Scientist: The target is a bacterial antibiotic biosynthesis monooxygenase, possibly just one domain of it. The site combines helix, strand and loop residues, and the binder is an antibody Fv.

Target sequence: MTVLVTAEVQGQTRQGYEGMFSALSDGLKQAPGFVLHTAHPIEGGWRIIEVWQSKAEADQFFAKQVAPHLPPGIHPKRSIQELHSLLRS

Starting design: VH: QVQLVQSGAEVKKPGASVKVSCKASGYTFTDYTMHWVRQAPGQGLEWMGWIKIKKRKTNYAQKVQGRVTMTADTSTSTAYMDLRSLRSDDTAVYYCARGVNDGLLDVWGQGTTVTVSS VL: DIVMTQTPLSLSVTPGQPASISCKSSQSVVNGGTTDYLYWYLQKPGQPPQLLIYEALFKVSGVPDRFSGSGSGTDFTLKISRVEAEDVGIYYCMQSLQDPYTFGQGTKVEIK

Modelled complex:
Amino acid sequence: MTVLVTAEVQGQTRQGYEGMFSALSDGLKQAPGFVLHTAHPIEGGWRIIEVWQSKAEADQFFAKQVAPHLPPGIHPKRSIQELHSLLRS
Amino acid sequence: QVQLVQSGAEVKKPGASVKVSCKASGYTFTDYTMHWVRQAPGQGLEWMGWIKIKKRKTNYAQKVQGRVTMTADTSTSTAYMDLRSLRSDDTAVYYCARGVNDGLLDVWGQGTTVTVSS
Amino acid sequence: DIVMTQTPLSLSVTPGQPASISCKSSQSVVNGGTTDYLYWYLQKPGQPPQLLIYEALFKVSGVPDRFSGSGSGTDFTLKISRVEAEDVGIYYCMQSLQDPYTFGQGTKVEIK
Repeated sequence: MTVLVTAEVQGQTRQGYEGMFSALSDGLKQAPGFVLHTAHPIEGGWRIIEVWQSKAEADQFFAKQVAPHLPPGIHPKRSIQELHSLLRS
Repeated sequence: QVQLVQSGAEVKKPGASVKVSCKASGYTFTDYTMHWVRQAPGQGLEWMGWIKIKKRKTNYAQKVQGRVTMTADTSTSTAYMDLRSLRSDDTAVYYCARGVNDGLLDVWGQGTTVTVSS
Repeated sequence: DIVMTQTPLSLSVTPGQPASISCKSSQSVVNGGTTDYLYWYLQKPGQPPQLLIYEALFKVSGVPDRFSGSGSGTDFTLKISRVEAEDVGIYYCMQSLQDPYTFGQGTKVEIK
């Protein structure tokens, strides 16, 4: 089931986000189940919004590729919702 | 580098009060929650409560409700836990811990030993 | 209050062998259907607790690859694939879904 993954990253900066994006974007594009990635600043950090074909694939990528590269003290708060519909151009 | 440094050991008699301090450094003190957790000798961890620094809001464990006050001084980046009407079963190591993401306790102070004996 | 029950309460492990610790909650620690407010801590002798795993599954940066978390809902496991001397201490699970935050009783891990 396709899912929406939202992560709020307290303490993340623009430079920190851009470093992570640069390091991970190629792996992300090739990751099983990956659909799209967006991000924007929020008060005190950054918000990431992604779409994945399953929760299991999103969790696997996060555990293997994202968590090990996070700066000390940065622990994204993740939530996942089933998507009822997805329309793409 | 995020760091929490607590005040030194205390010896108190039953009925007295103790106030433990926790000085924070290396982060924006007001953006996070501070928690207090204690550990009696040879026992596990017991959550005592939290203070949301920016909103000045607290919540305390029922077991210590009415005897504890948690405060913070933003000018010194210091959190305080005041425990009143001490009993012998309040003997414990008291830890402060920084709360992230609604209760992730990622950095802990070194602990403050409080001994309550007659 | 959510009761967190750890098993076993004590483990004596030959160096290099695996260890597994169970944590069961009296009710689900999932918020919004997907996020487990479940955490694992290690308290080494004479030290404060240190965070190892957050949201049941995710290692804190710098935690060795031999540690892994699994489970969801009410049943959670911490595994150490090859126990080393530096892993000695007491392991606690904790839930933060609701106040009061509650810890398991602790699992003491020792080297045989």

Colleague: All the structures and binding effects we discuss are computed, not measured. Numbering runs sequentially along each chain. Binder residues carry a VH or VL label, and unlabelled residues belong to the target.

Scientist: VH D31 hydrogen-bonds to target Q10 through its backbone. What does VH D31N do?

Colleague: Predicted binding is essentially unchanged, so the starting design stays. The bond persists, probably because it doesn't involve the altered side chain.

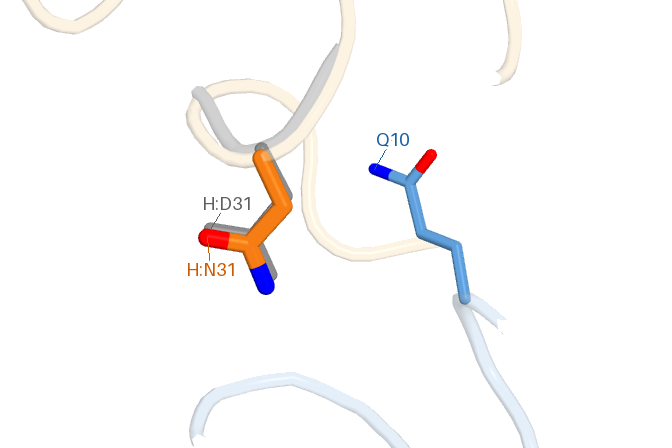
VH D31N is shown beside Q10, with the old side chain gray, the new one orange and the target blue. Each close-up shows one of several predicted models, with close polar atoms joined by dashes; the text follows the consensus of the predictions, so the two can differ.

Scientist: VL T34 rests against K55 and hydrogen-bonds to the I80 backbone. What about VL T34N?

Colleague: Predicted affinity increases greatly, making this the best design so far and the base for subsequent variants. Asparagine leaves K55 but keeps the bond, and VL G33 gains a backbone-to-backbone bond with I80. VL T35 trades its R78 hydrogen bond for packing, and VL S61 meets P68. CDR-L1 may now fit better along the target strand.

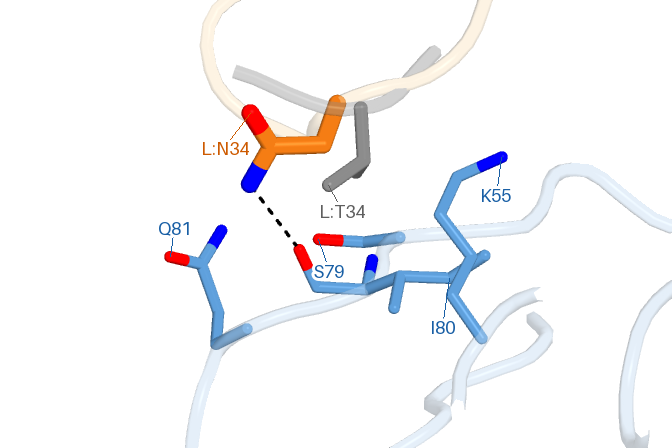
VL T34N is shown with target K55, S79, I80 and Q81.

Scientist: And VH D106E with VL L57M? The aspartate touches and hydrogen-bonds to H75, while the leucine lies against D59.

Colleague: The pair is predicted to be deleterious. Glutamate keeps H75 and adds a bond to the G73 backbone, but methionine only grazes D59. Lost packing may outweigh new hydrogen bonds, though either mutation could be responsible.

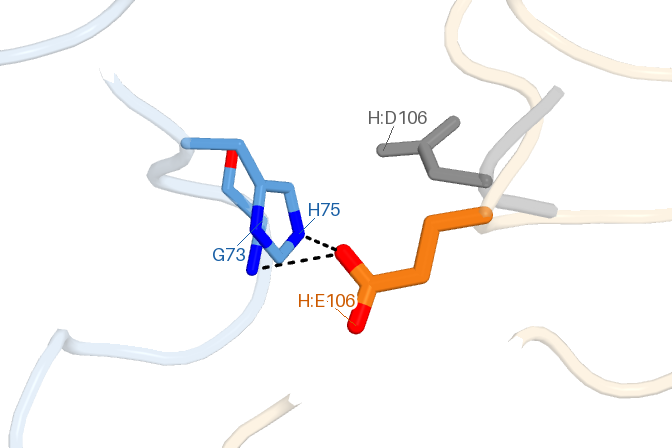
VH D106E is shown with target G73 and H75.

Scientist: VH D102, in CDR-H3, forms a salt bridge with K77. How does VH D102R fare?

Colleague: Predicted binding is reduced. Arginine finds no lasting contact, although VL T35, VL Y37 and VL E55 now engage K77. A positive charge probably suits this lysine's surroundings poorly.

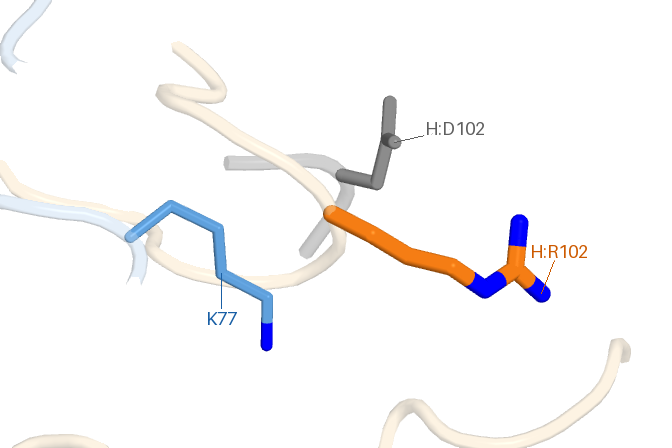
VH D102R is shown with target K77.

Scientist: In CDR-L2, VL L57 contacts D59, VL V60 contacts H75, and VL S61 touches P68 and bonds to the L70 backbone. What about VL L57N, VL V60Q and VL S61M together?

Colleague: Predicted affinity decreases sharply, and the binder can't be placed reliably. Making two hydrophobic contact residues polar might contribute, but there are no trustworthy contacts to confirm that.

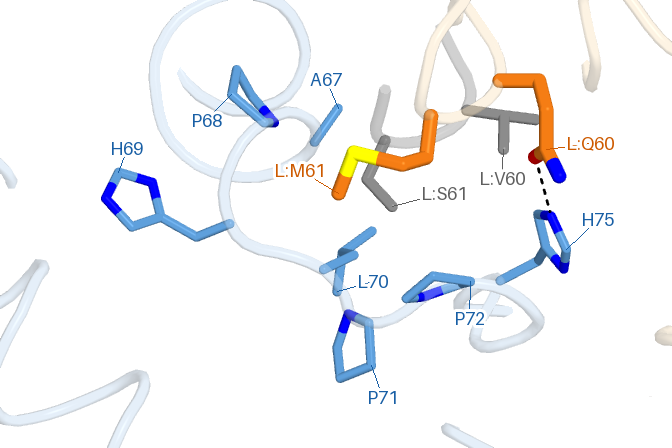
VL S61M and VL V60Q are shown with target A67 through P72 and H75.

Scientist: Suppose VL G33N accompanies VL F58K. The glycine pairs with the I80 backbone, and the phenylalanine sits against F62, A63 and R78.

Colleague: That is predicted to be strongly deleterious, with no dependable binding arrangement. Lysine may suit the largely hydrophobic patch badly, or the loop may need glycine's flexibility.

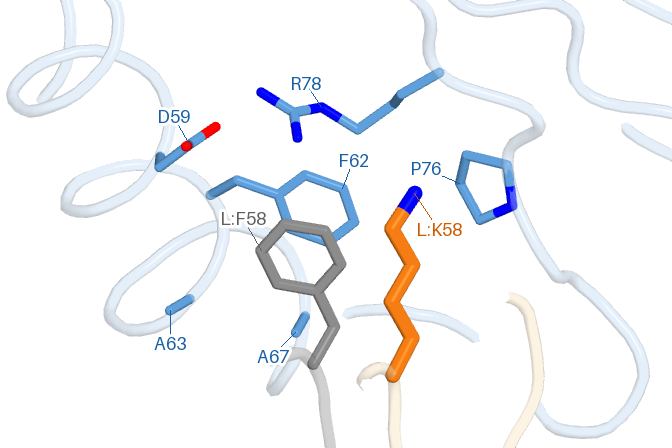
VL F58K is shown with target residues including F62, A63 and R78.

Scientist: VH D102 bridges to K77, and framework residue VL Y54 leans on H75. What follows from VH D102N plus VL Y54R?

Colleague: Predicted binding is greatly reduced. Asparagine touches K77 without a salt bridge, arginine merely skims H75 and nearby residues, and VH N101 loses its bond to the H75 backbone. Both the lost acid and the lost ring plausibly matter.

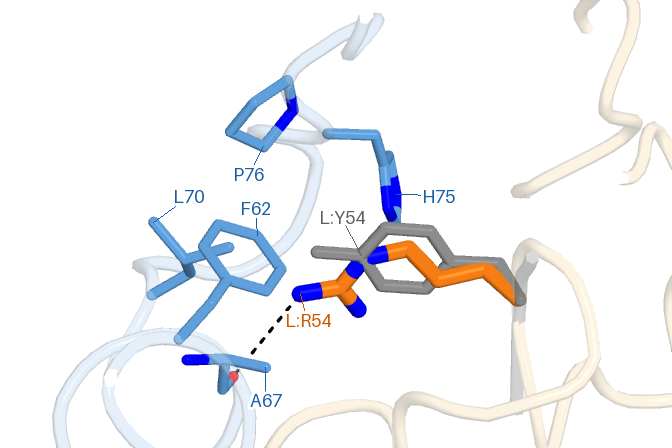
VL Y54R is shown with target F62, A67, L70, H75 and P76.

Scientist: VH V100 only brushes Q10. What happens with VH V100D?

Colleague: Predicted affinity increases, and this becomes the best design so far. Aspartate settles against K77 and forms a salt bridge, while VH D102 adds packing there. That apparently outweighs losing the CDR-H1 contacts with Q10 and the bond from VH N101 to H75.

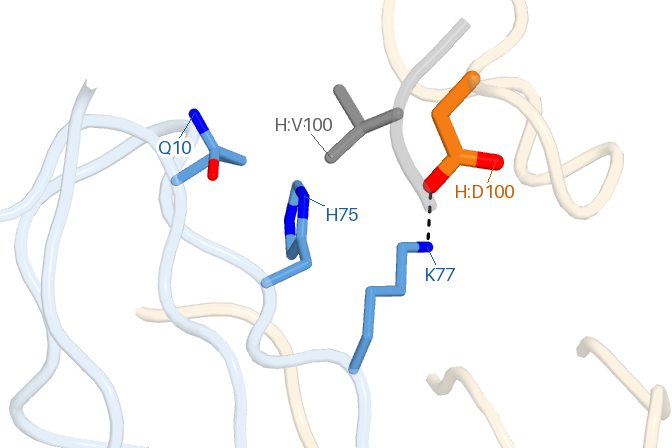
VH V100D is shown with target Q10, H75 and K77.

Scientist: Now VH D100 bridges to K77, VH L104 contacts H75, and VL F58 covers F62, A63, A67 and R78. What about VH D100G, VH L104I and VL F58G?

Colleague: Together they are predicted to be highly deleterious. Isoleucine retains H75, but both glycines hardly reach the target, and VH D102 loses its salt bridge too. Removing charge pairing and aromatic packing likely costs more than the returning Q10 contacts supply.

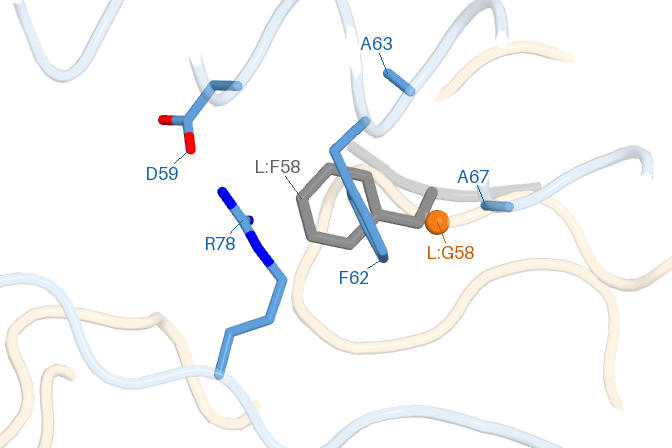
VL F58G is shown with target D59, F62, A63, A67 and R78.

Scientist: Take VL N34M, VL Y54F and VL V60Y. The asparagine bonds to the I80 backbone, the tyrosine rests on H75, and the valine grazes that histidine.

Colleague: Predicted binding is much reduced, and no reliable placement emerges. Methionine lacks asparagine's hydrogen-bonding amide, which may matter, but this variant can't separate the three effects.

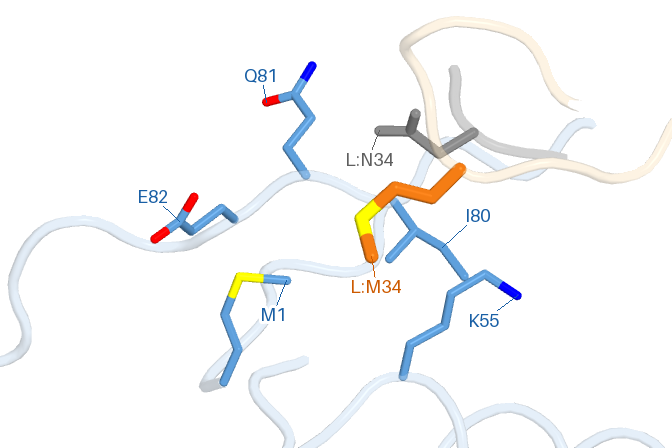
VL N34M is shown with target residues including K55, I80 and Q81.

Scientist: How about VL Y37E, VL K59R and VL S61Y? The tyrosine has no stable contact, the lysine brushes A67 and P68, and the serine bonds to the L70 backbone.

Colleague: The combination is predicted to be beneficial, and all three carry forward. VL E37 forms a salt bridge with K77, VL R59 stays peripheral, and VL Y61 lies against P71 and P72 in place of the serine's bond. Aromatic rings pack well with prolines, so that contact, the new charge pair or both could explain the gain.

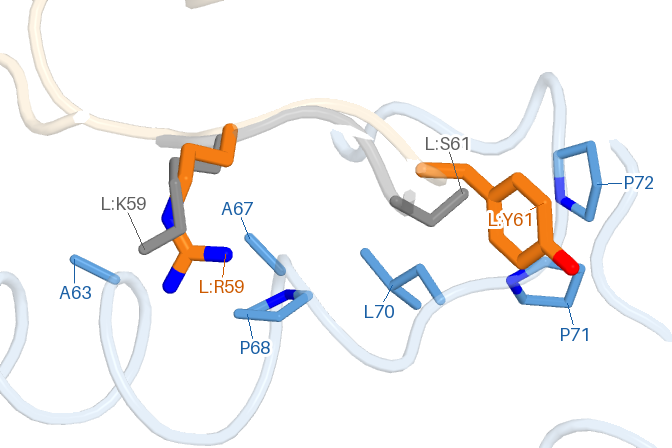
VL S61Y and VL K59R are shown with target residues including P68, P71 and P72.

Scientist: VH D102 holds K77, VL N34 touches and bonds to I80, and VL R59 skims A63, A67 and P68. What do VH D102W, VL N34D and VL R59V do?

Colleague: Predicted affinity decreases. Tryptophan spreads over E8, Q10 and K77, aspartate contacts K55 instead of I80, and valine remains marginal. The added bulk seems not to replace the lost salt bridge and hydrogen bond.

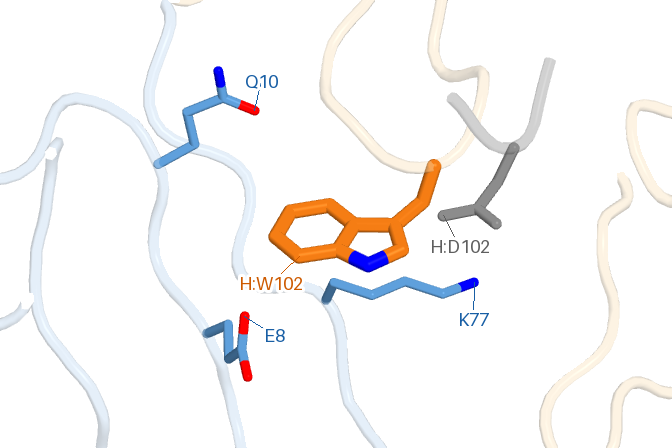
VH D102W is shown with target E8, Q10 and K77.

Scientist: VH L104 sits against H75. What about VH L104S alone?

Colleague: It is predicted to be deleterious. Serine scarcely reaches H75, and the VH D102 salt bridge disappears, although Q10 contacts return. A larger hydrophobic side chain probably helps seat CDR-H3 against the histidine.

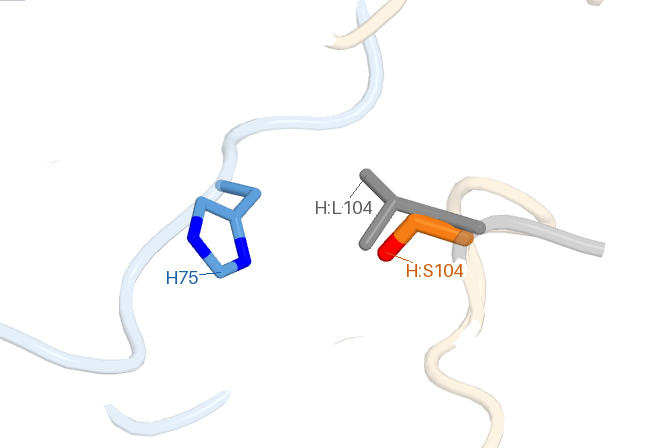
VH L104S is shown with target H75.

Scientist: VL T35 contacts R78, VL Y54 contacts H75, and VL E55 now forms a salt bridge with K77. How do VL T35I, VL Y54K and VL E55D fare?

Colleague: Predicted binding is reduced. Isoleucine touches R78 and I80, and lysine keeps H75 while bonding to the P76 backbone, but aspartate loses K77. The shorter acid may not reach, though the other mutations could share the cost.

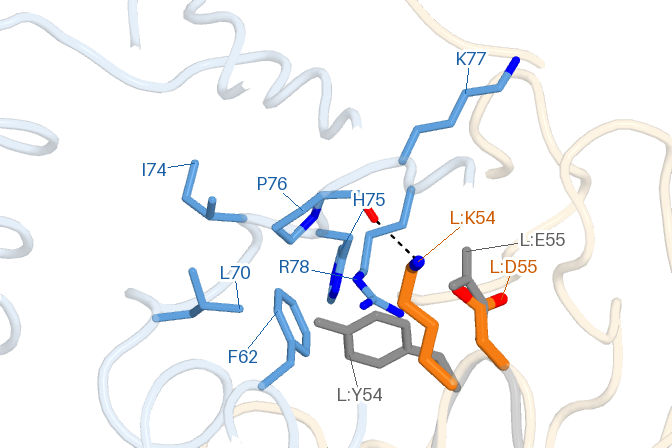
VL Y54K and VL E55D are shown with target residues including H75, P76 and K77.

Scientist: And VL V60Y by itself, where valine only grazes H75?

Colleague: Predicted affinity decreases. Tyrosine makes just a glancing contact with G73, and VH D106 no longer rests against H75. The large ring may disturb the arrangement around that histidine.

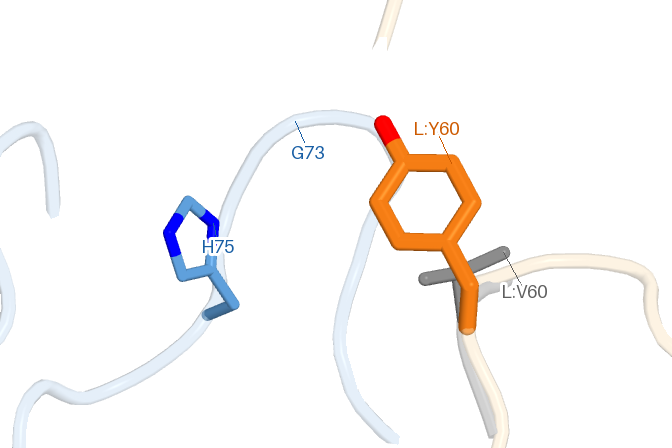
VL V60Y is shown with target G73 and H75.

Scientist: VL F58 lies across F62, A63, A67 and R78. What does VL F58W do?

Colleague: This mutation is predicted to be deleterious. Tryptophan keeps F62 and A63 but exchanges A67 and R78 for D59, while VL N34, VL T35 and VL L57 lose packing. Phenylalanine's size and shape seem to fit this patch better.

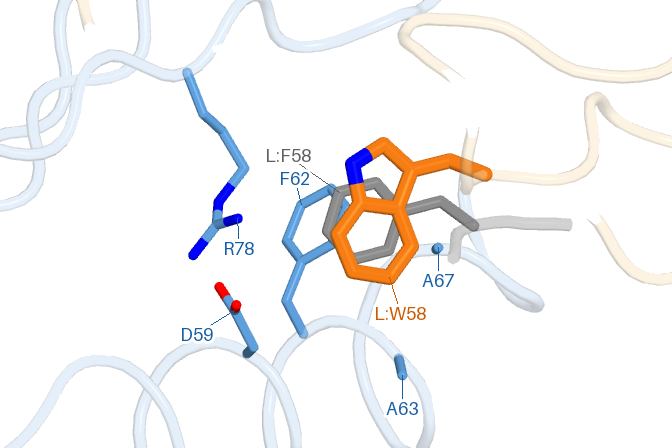
VL F58W is shown with target D59, F62, A63, A67 and R78.

Scientist: Consider VH L104Y, VL Y54A and VL Y61M. The first two positions contact H75, and the third contacts P71 and P72.

Colleague: Predicted binding is reduced. VH Y104 keeps H75, but VL A54 loses contact and VH D106 stops packing there. Methionine shifts to P68 and P72. Thinner packing around the histidine is one plausible cause.

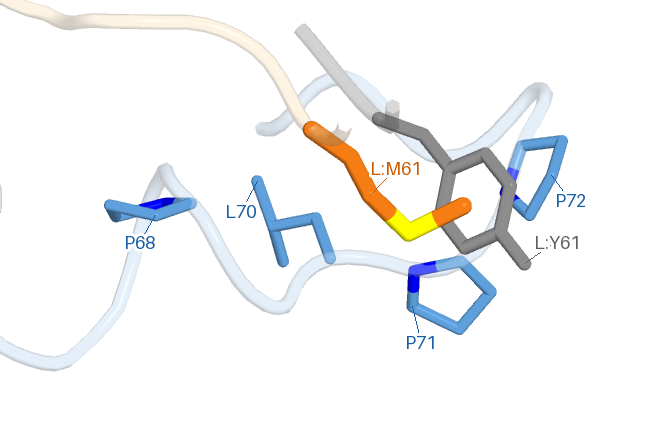
VL Y61M is shown with target P68, L70, P71 and P72.

Scientist: Neither VH G103 nor VL G32 has a persistent target contact. What about VH G103D with VL G32E?

Colleague: Predicted binding is improved, and both are kept. Aspartate only brushes K77, and glutamate Q81. VH D100 now hydrogen-bonds to H75, and VH N101 bonds to its backbone and touches K77, while VH D102 loses its hold on K77. The new side chains' contacts explain little, so the gain may come from loop rearrangement or overall charge.

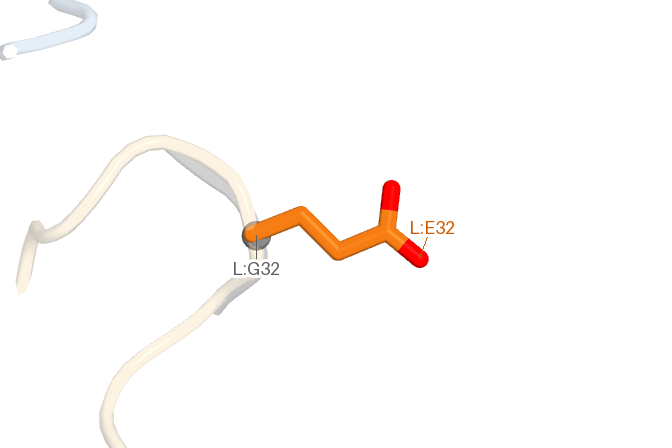
VL G32E is shown with no target residue near enough to draw.

Scientist: Which design is best overall?

Colleague: That last variant, which has a confidently modelled interface and far better predicted binding than the start. It carries V100D and G103D in VH, and G32E, T34N, Y37E, K59R and S61Y in VL.

Final design: VH: QVQLVQSGAEVKKPGASVKVSCKASGYTFTDYTMHWVRQAPGQGLEWMGWIKIKKRKTNYAQKVQGRVTMTADTSTSTAYMDLRSLRSDDTAVYYCARGDNDDLLDVWGQGTTVTVSS VL: DIVMTQTPLSLSVTPGQPASISCKSSQSVVNEGNTDELYWYLQKPGQPPQLLIYEALFRVYGVPDRFSGSGSGTDFTLKISRVEAEDVGIYYCMQSLQDPYTFGQGTKVEIK

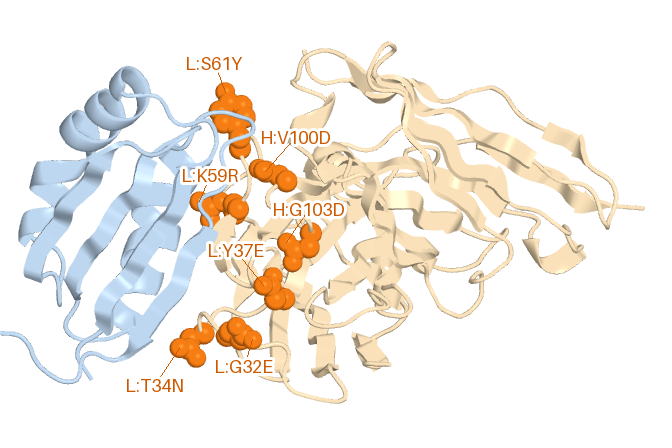
The final complex shows the target in pale blue and the binder in pale orange, with side chains that differ from the start as orange spheres.

Scientist: So what does this target want from a binder?

Colleague: The predictions favor acidic side chains around K77. VL E37 and VL E55 make the final salt bridges, with CDR-H3 aspartates nearby. Around H75, they favor packing from hydrophobic VH L104, aromatic VL Y54 and VH D106, plus hydrogen bonds from VH D100 and VH N101.

Along the strand, they favor VL G33 and VL N34 bonding to the I80 backbone, with VL T35 against R78. On the helix, VL L57 meets D59, and phenylalanine is the preferred fit among those tried at VL 58, covering F62 and A63. VL Y61 supplies a ring for P71 and P72, though its benefit is never isolated.

They argue against arginine at VH 102, a small polar residue at VH 104, and extra bulk at VL 58 or VL 60. Less directly, the combined mutations discourage shortening VL E55 or removing the VL Y54 ring. Extra contacts with Q10 are not predicted to make up for weakening the central ones.